The target is a bacteriocin immunity protein from Lacticaseibacillus.

Target sequence: MPKDTDYYQHISQLVSTALNDPDIAADQHLVALLRKVDAAAADNQKFYDDRRKFQPTVSLYALEHHNKVPAELLDLLKYVDTPNSWSGF

Starting antibody Fv, with its heavy (H:) and light (L:) chains each numbered sequentially: VH: EVQLVESGGGLVKPGGSLRLSCAASGFTFDENMMHWVRQAPGKGLEWVSSIIPDGSRTYYADSVKGRFTISRDNSGNSLFLQMNSLRVEDTAVYYCARQVLIVIDRGVSNALENWGQGTLVTVSS VL: QSVLTQTPSASGTPGQRVTISCSGSRSNIGRDDVYWFQQFPGAAPQLLIYRNNIRPSGVPARFSGSKSDTSASLAISGLRSEDEAHYYCAAQGGKHIPHVFGGGTKVTVL

Structure prediction before any mutation:
Amino acid sequence: MPKDTDYYQHISQLVSTALNDPDIAADQHLVALLRKVDAAAADNQKFYDDRRKFQPTVSLYALEHHNKVPAELLDLLKYVDTPNSWSGF
Amino acid sequence: EVQLVESGGGLVKPGGSLRLSCAASGFTFDENMMHWVRQAPGKGLEWVSSIIPDGSRTYYADSVKGRFTISRDNSGNSLFLQMNSLRVEDTAVYYCARQVLIVIDRGVSNALENWGQGTLVTVSS
Amino acid sequence: QSVLTQTPSASGTPGQRVTISCSGSRSNIGRDDVYWFQQFPGAAPQLLIYRNNIRPSGVPARFSGSKSDTSASLAISGLRSEDEAHYYCAAQGGKHIPHVFGGGTKVTVL
């Protein structure tokens, strides 16, 4: 397992790469959530999705893009905690 | 266990109104896009309406636009379909369906994974 | 008036292979994932196949899906009497229209 600092640096790199994708950058709701994930990682903290916005935002992005989601965004789904683990992920 | 239970169906005359409800349990309701899909007796499936998780956007099939209104109450885990100006061709079993984002190793899929048992709407006479 | 065209019926004896076709266009099957639903009499549809050929947990391996160009196919190998049902293909029909459906195929086990 990487150190906690390496772990959060990896999350920040995934966010940076995802935000370089023009289709992701055009989705203002997804960008806003990705920036919150990055801000939490900058503080060496996991993003806690207390309002349960991340999964539905990715779901809507996927629906608009023919179920095609960049690999970095798929990986980020693994790093987001929610109040309930039911989301079907 | 995921459960979707529709109610509010019945017999109504053309031009009448009905309100369908779908009670959801066993999952975090406000994370899922929800749908109404109908099936006329002896016929196939027809998508009717959809609502995104926070309720701020709704979509309708052309055949029901302007007559039907989908809504949701996320605190009450409930989905609704208000049906006005009903026509004989609206006669169908109405299903509530949950869209799930399925994540796999190389991608995702939005699928209608959970369905209720349906409620019958009969528009006659 | 289904958007996707399915063979209306198919039949076989136990142990045989049955294939169901689904024809669409570049605006649906040619661009987007295909889904299959199984519906027993008096019951709600159940998801059988998603993403063209992937089975949800609990769906037997004898069900297989495929897609080529603007057409899709569902095959049932080792047909069993419990497979007698209606089968519907579906694909995304437009922006935020999650499914347009085929007219359904009734599979009869002889």

All structures and binding effects here come from computation, not experiment.

## Candidate 1

Q: What follows from I to L at position H:52 together with R to N at position H:98?

A: Predicted affinity falls sharply. H:I52 originally rests against target L60, while H:R98 has no stable target contact. The altered antibody cannot be placed reliably on the target, so neither replacement can be singled out.

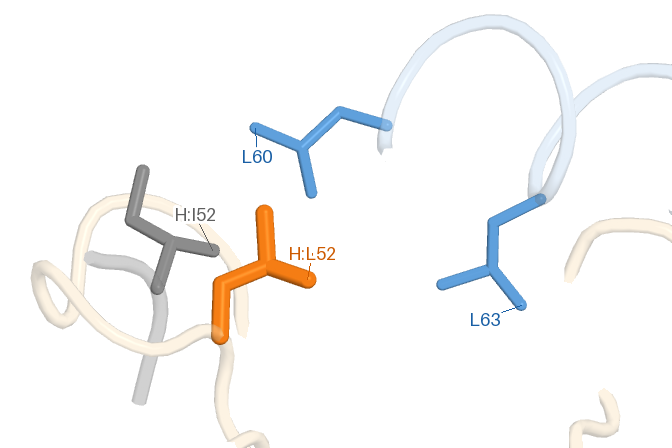
I to L at position H:52 near target L60 and L63, with the old side chain gray, the new one orange and target residues blue. Each close-up shows one of several predicted models, with close polar atoms joined by dashes; the text goes by what most predictions agree on, which may be fewer bonds.

## Candidate 2

Q: How does T to I at position H:28 fare alongside L to V at position H:101?

A: The pair scores far below the starting design. H:T28 originally touches target R52 and hydrogen-bonds to target N84, and H:L101 lies against target V58 and S59. Isoleucine lacks the hydroxyl and valine has less reach, so either could matter, but no dependable structure emerges to settle it.

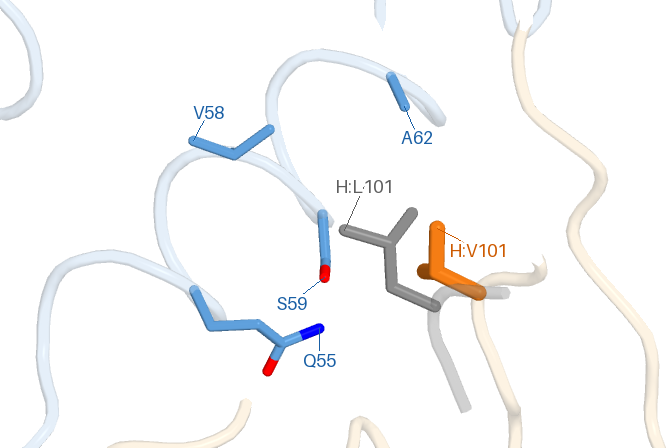
L to V at position H:101, with target Q55, V58, S59 and A62.

## Candidate 3

Q: What does N to S at position H:110, in CDR-H3, do?

A: It is expected to hurt. The asparagine side chain hydrogen-bonds to target N67 and to both the backbone and side chain of target S59. Serine keeps only the bond from its own backbone to N67, probably because it cannot bridge these partners as the longer amide does. H:L101 also loses touch with target V58.

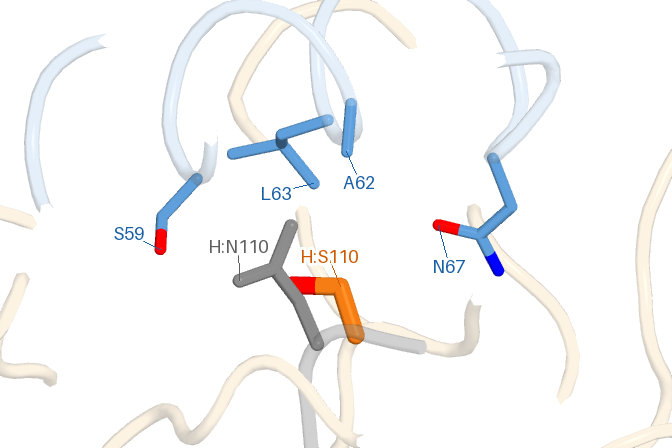
N to S at position H:110, with target S59, A62, L63 and N67.

## Candidate 4

Q: What is the effect of P to A at position H:53, in CDR-H2?

A: Predicted affinity rises, making this the best design so far. Proline touches target P56 and L60, whereas alanine touches only P56. Elsewhere, H:D30 gains a salt bridge to target R52, and L:H96 loses its hydrogen bond to target E64. Removing the rigid ring may let the neighboring loops settle more favorably.

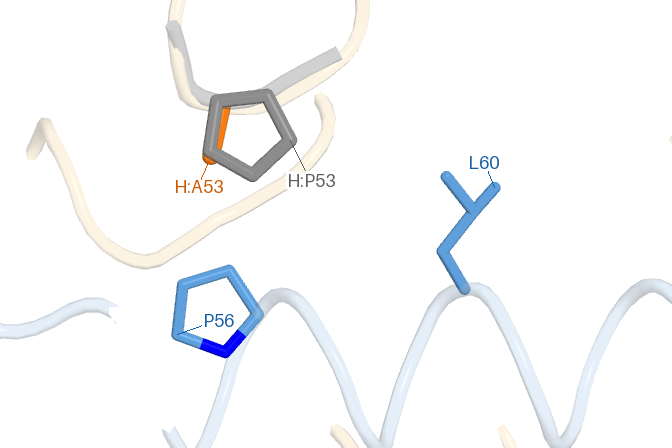
P to A at position H:53, with target P56 and L60.

## Candidate 5

Q: With H:A53 carried forward, what comes of I to F at position H:102?

A: The prediction is about level, so isoleucine stays. Neither side chain at this CDR-H3 position holds a steady target contact. New interactions elsewhere, including a hydrogen bond from H:S109 to target N67, bring no clear advantage.

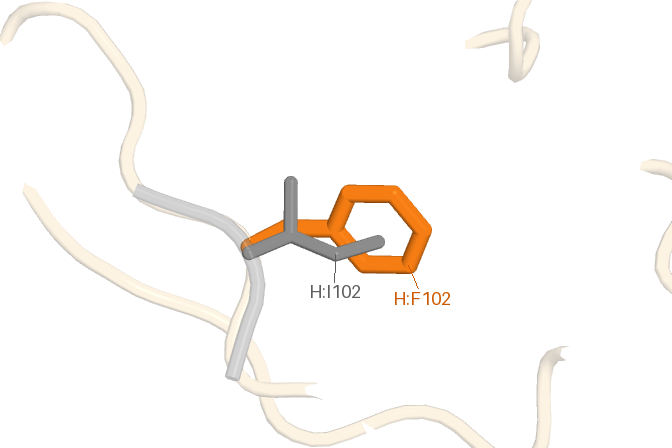
I to F at position H:102, with no target residue close enough to draw.

## Candidate 6

Q: What happens in CDR-H1 with D to E at position H:30 and E to I at position H:31?

A: This candidate comes out ahead in the prediction, and both replacements are kept. H:E30 preserves the salt bridge to target R52, while H:I31 retains contact with R52 and adds target P56. L:Q92 loses its packing against target L63. One acid may be enough for R52, leaving its neighbor free for nonpolar contact, though the two effects are not separated.

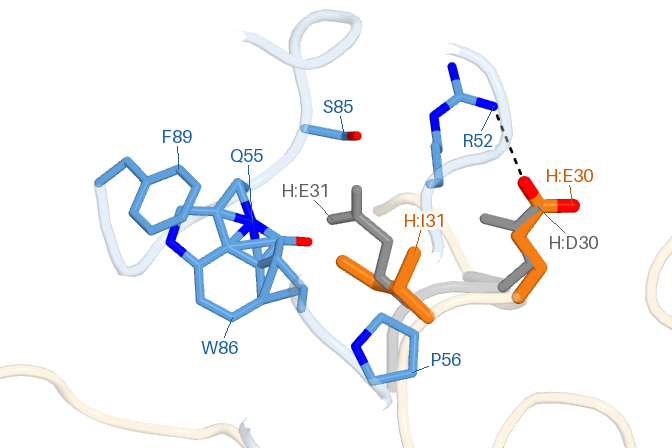
D to E at position H:30 and E to I at position H:31, with target residues including R52, Q55 and P56.

## Candidate 7

Q: How does D to N at position L:32, in CDR-L1, compare?

A: It roughly ties the best design so far and is not adopted. Asparagine still hydrogen-bonds to target H66 but no longer packs against it, and L:K95 loses contact with target E64. The negative charge at L:32 seems dispensable.

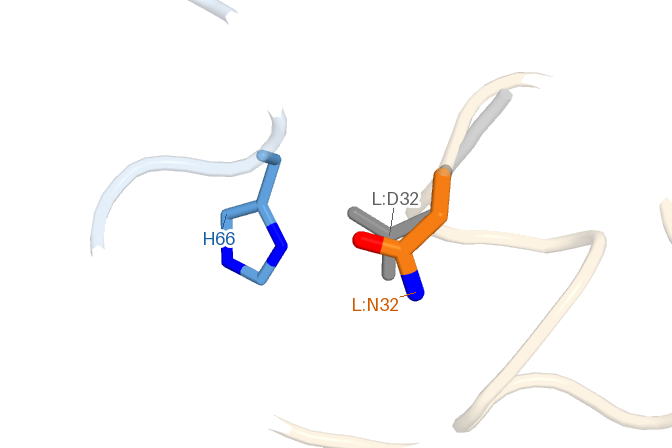
D to N at position L:32, with target H66.

## Candidate 8

Q: What about R to I at position L:31?

A: Predicted affinity hardly moves, and arginine remains. Both side chains lie against target H66, suggesting that this contact needs a carbon surface more than a charge. L:Q92 regains its packing against target L63 without evident benefit.

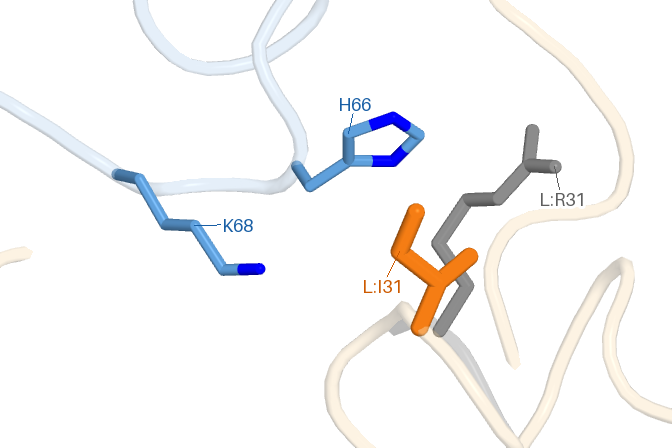
R to I at position L:31, with target H66 and K68.

## Candidate 9

Q: What if Q to L at position H:99 accompanies R to I at position L:31?

A: The pair scores about even with the best design so far, and neither is kept. H:Q99 only grazes target S59 and L63, and leucine only grazes L63, so it probably buries little extra surface. L:I31 again maintains the contact with target H66.

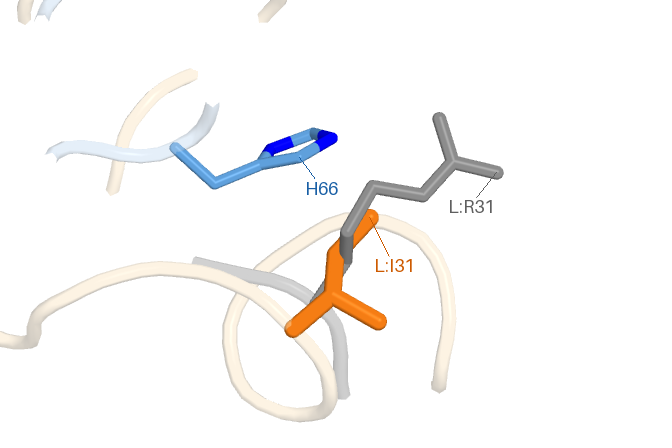
R to I at position L:31, with target H66.

## Candidate 10

Q: How does I to F at position H:102 fare on the design carrying H:E30, H:I31 and H:A53?

A: It is expected to help, and joins the best design so far. Where isoleucine has no lasting contact, phenylalanine lies against target G88, whose lack of a side chain may let a flat ring approach the backbone. Meanwhile H:I31 trades target P56 for N84, and H:T28 loses contact with target R52.

The same replacement is neutral in candidate 5, so its value appears to depend on the CDR-H1 replacements made since.

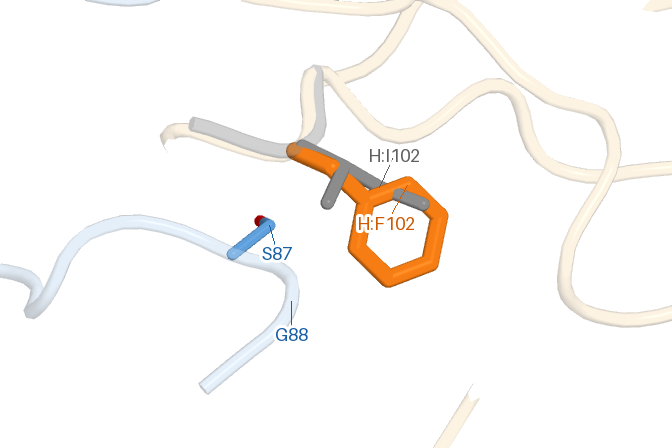
I to F at position H:102, with target S87 and G88.

## Candidate 11

Q: What does E to L at position H:113, in CDR-H3, do?

A: It makes little predicted difference and is dropped. Neither residue engages the target steadily, which may explain why the charge can go. H:T28 recovers its contact with target R52.

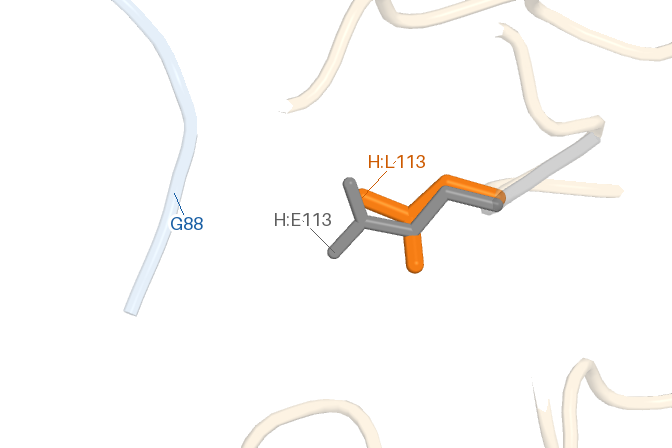
E to L at position H:113, with target G88.

## Candidate 12

Q: What results from A to L at position H:53 with D to Y at position L:32?

A: The candidate comes out far behind in the prediction. Beforehand, H:A53 sits against target P56 and L:D32 hydrogen-bonds to target H66. Both new side chains are bulkier and might crowd the interface, but the modelled complex is too uncertain to show whether either does.

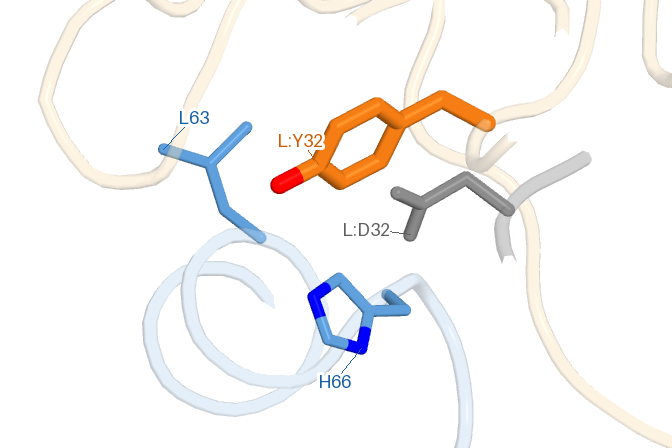
D to Y at position L:32, with target L63 and H66.

## Candidate 13

Q: How does D to S at position L:33, in CDR-L1, turn out?

A: Predicted affinity holds about steady, and aspartate stays. Serine gives up the hydrogen bond and packing with target N67, and H:S109 also loses its bond to that residue. New contacts of H:I31 with target P56 and H:N110 with target L63 may compensate.

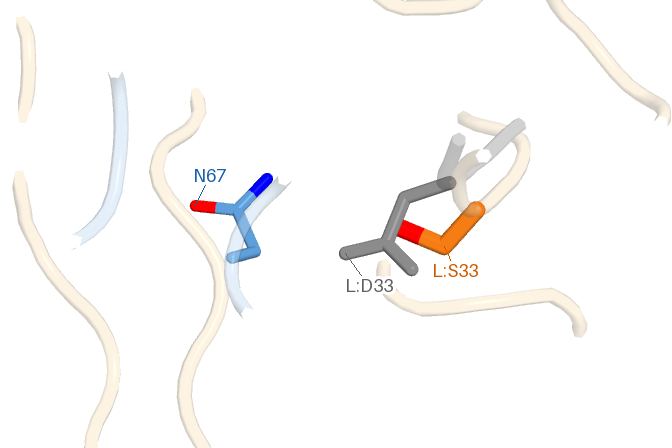
D to S at position L:33, with target N67.

## Candidate 14

Q: What is the effect of N to Y at position H:110?

A: It scores below the best design so far. Tyrosine packs against target L63 and N67 and keeps the backbone bond to N67, but the amide's hydrogen bonds to target S59 and N67 disappear. H:T28 and H:I31 also let go of target N84. Added packing, even with a new salt bridge from H:D54 to target K53, apparently cannot repay these losses.

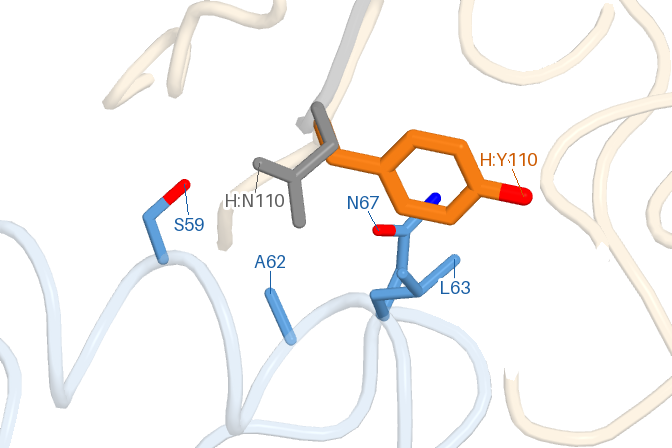
N to Y at position H:110, with target S59, A62, L63 and N67.

## Candidate 15

Q: What comes of R to K at position H:106, in CDR-H3?

A: The prediction is essentially unchanged, so arginine is retained. Both residues are positively charged and only brush target L74, so the interface probably senses little difference.

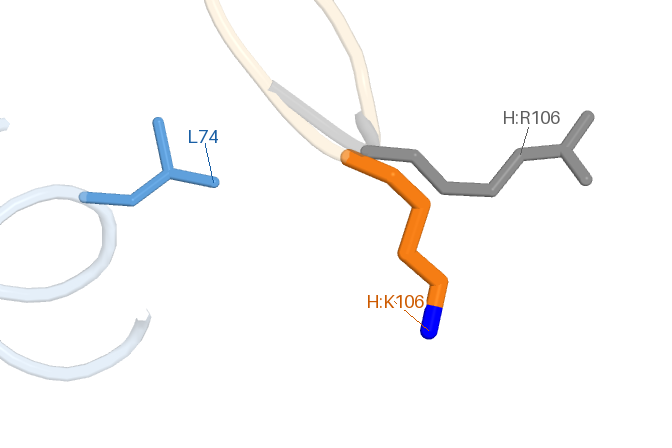
R to K at position H:106, with target L74.

## Candidate 16

Q: What happens with I to T at position H:31 and R to T at position H:57?

A: Together they are expected to hurt. H:T31 keeps the contact with target R52 but loses N84, and H:T57 cannot reproduce arginine's salt bridge to target E64. H:V103 also loses contact with target W86. Reduced packing, the missing charge pair or both could be responsible.

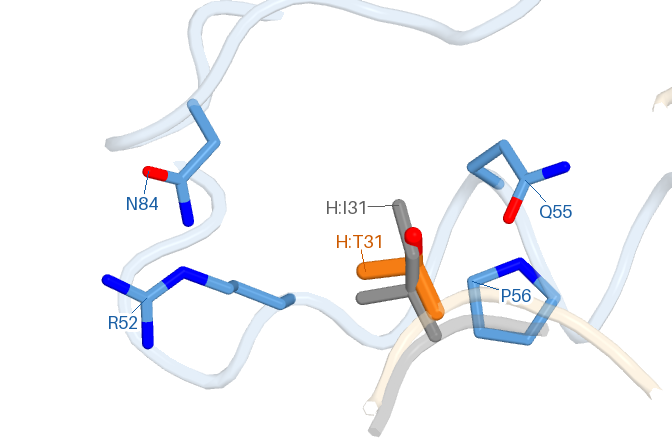
I to T at position H:31, with target R52, Q55, P56 and N84.

## Candidate 17

Q: How does N to D at position H:110 fare?

A: Predicted affinity falls steeply. The hydrogen bonds to target S59 and N67 give way to glancing contacts, the antibody shifts on the target, and H:T28 and H:I31 lose target N84. Aspartate has nearly the shape of asparagine, but its side chain cannot donate a hydrogen bond, and its charge is probably costly to bury here.

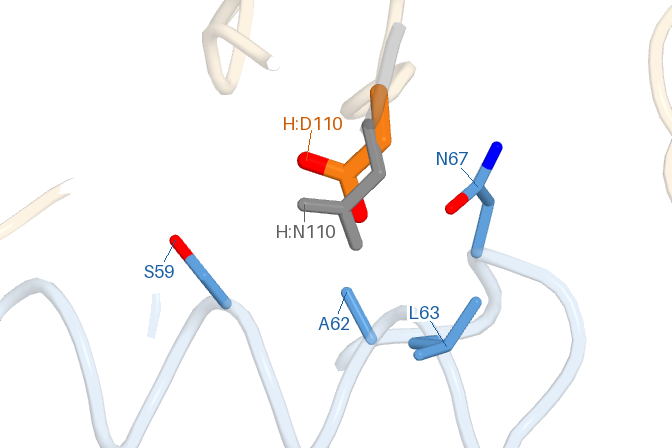
N to D at position H:110, with target S59, A62, L63 and N67.

## The resulting design

Candidate 10 is the best overall and scores far above the start in the prediction. It carries D to E at position H:30, E to I at position H:31, P to A at position H:53 and I to F at position H:102.

Final sequence: VH: EVQLVESGGGLVKPGGSLRLSCAASGFTFEINMMHWVRQAPGKGLEWVSSIIADGSRTYYADSVKGRFTISRDNSGNSLFLQMNSLRVEDTAVYYCARQVLFVIDRGVSNALENWGQGTLVTVSS VL: QSVLTQTPSASGTPGQRVTISCSGSRSNIGRDDVYWFQQFPGAAPQLLIYRNNIRPSGVPARFSGSKSDTSASLAISGLRSEDEAHYYCAAQGGKHIPHVFGGGTKVTVL

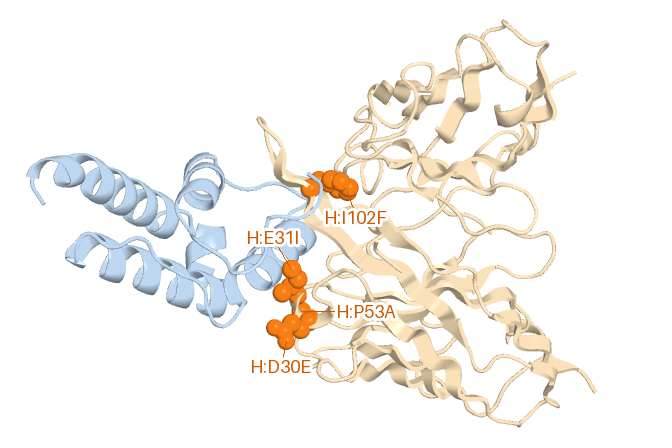
The whole final complex, with the target pale blue, the binder pale orange and side chains that differ from the start as orange spheres.

## What this target wants

The predictions most clearly favor asparagine at H:110, a neutral amide that bridges target S59 and N67. Nonpolar CDR-H3 residues supply the surrounding packing: H:L101 against target V58 and S59, H:V103 against target L77, W86 and F89, and H:V108 against target N67 and V69. An aromatic ring at H:102 adds target G88, but is favored only once CDR-H1 has changed.

Beside target R52, the favored combination is an acid at H:30 with a nonpolar side chain at H:31. A small residue suits H:53 next to target P56. H:T28, H:I52 and H:R57, facing target N84, L60 and E64 respectively, look worth keeping, though the evidence comes only from paired replacements. The light chain's contacts with target H66 and N67 are more forgiving, tolerating the loss of a charge at L:31, L:32 or L:33.

The predictions argue against enlarging H:53 and L:32 together, and against giving up the amide at H:110 for a smaller, aromatic or, above all, acidic side chain.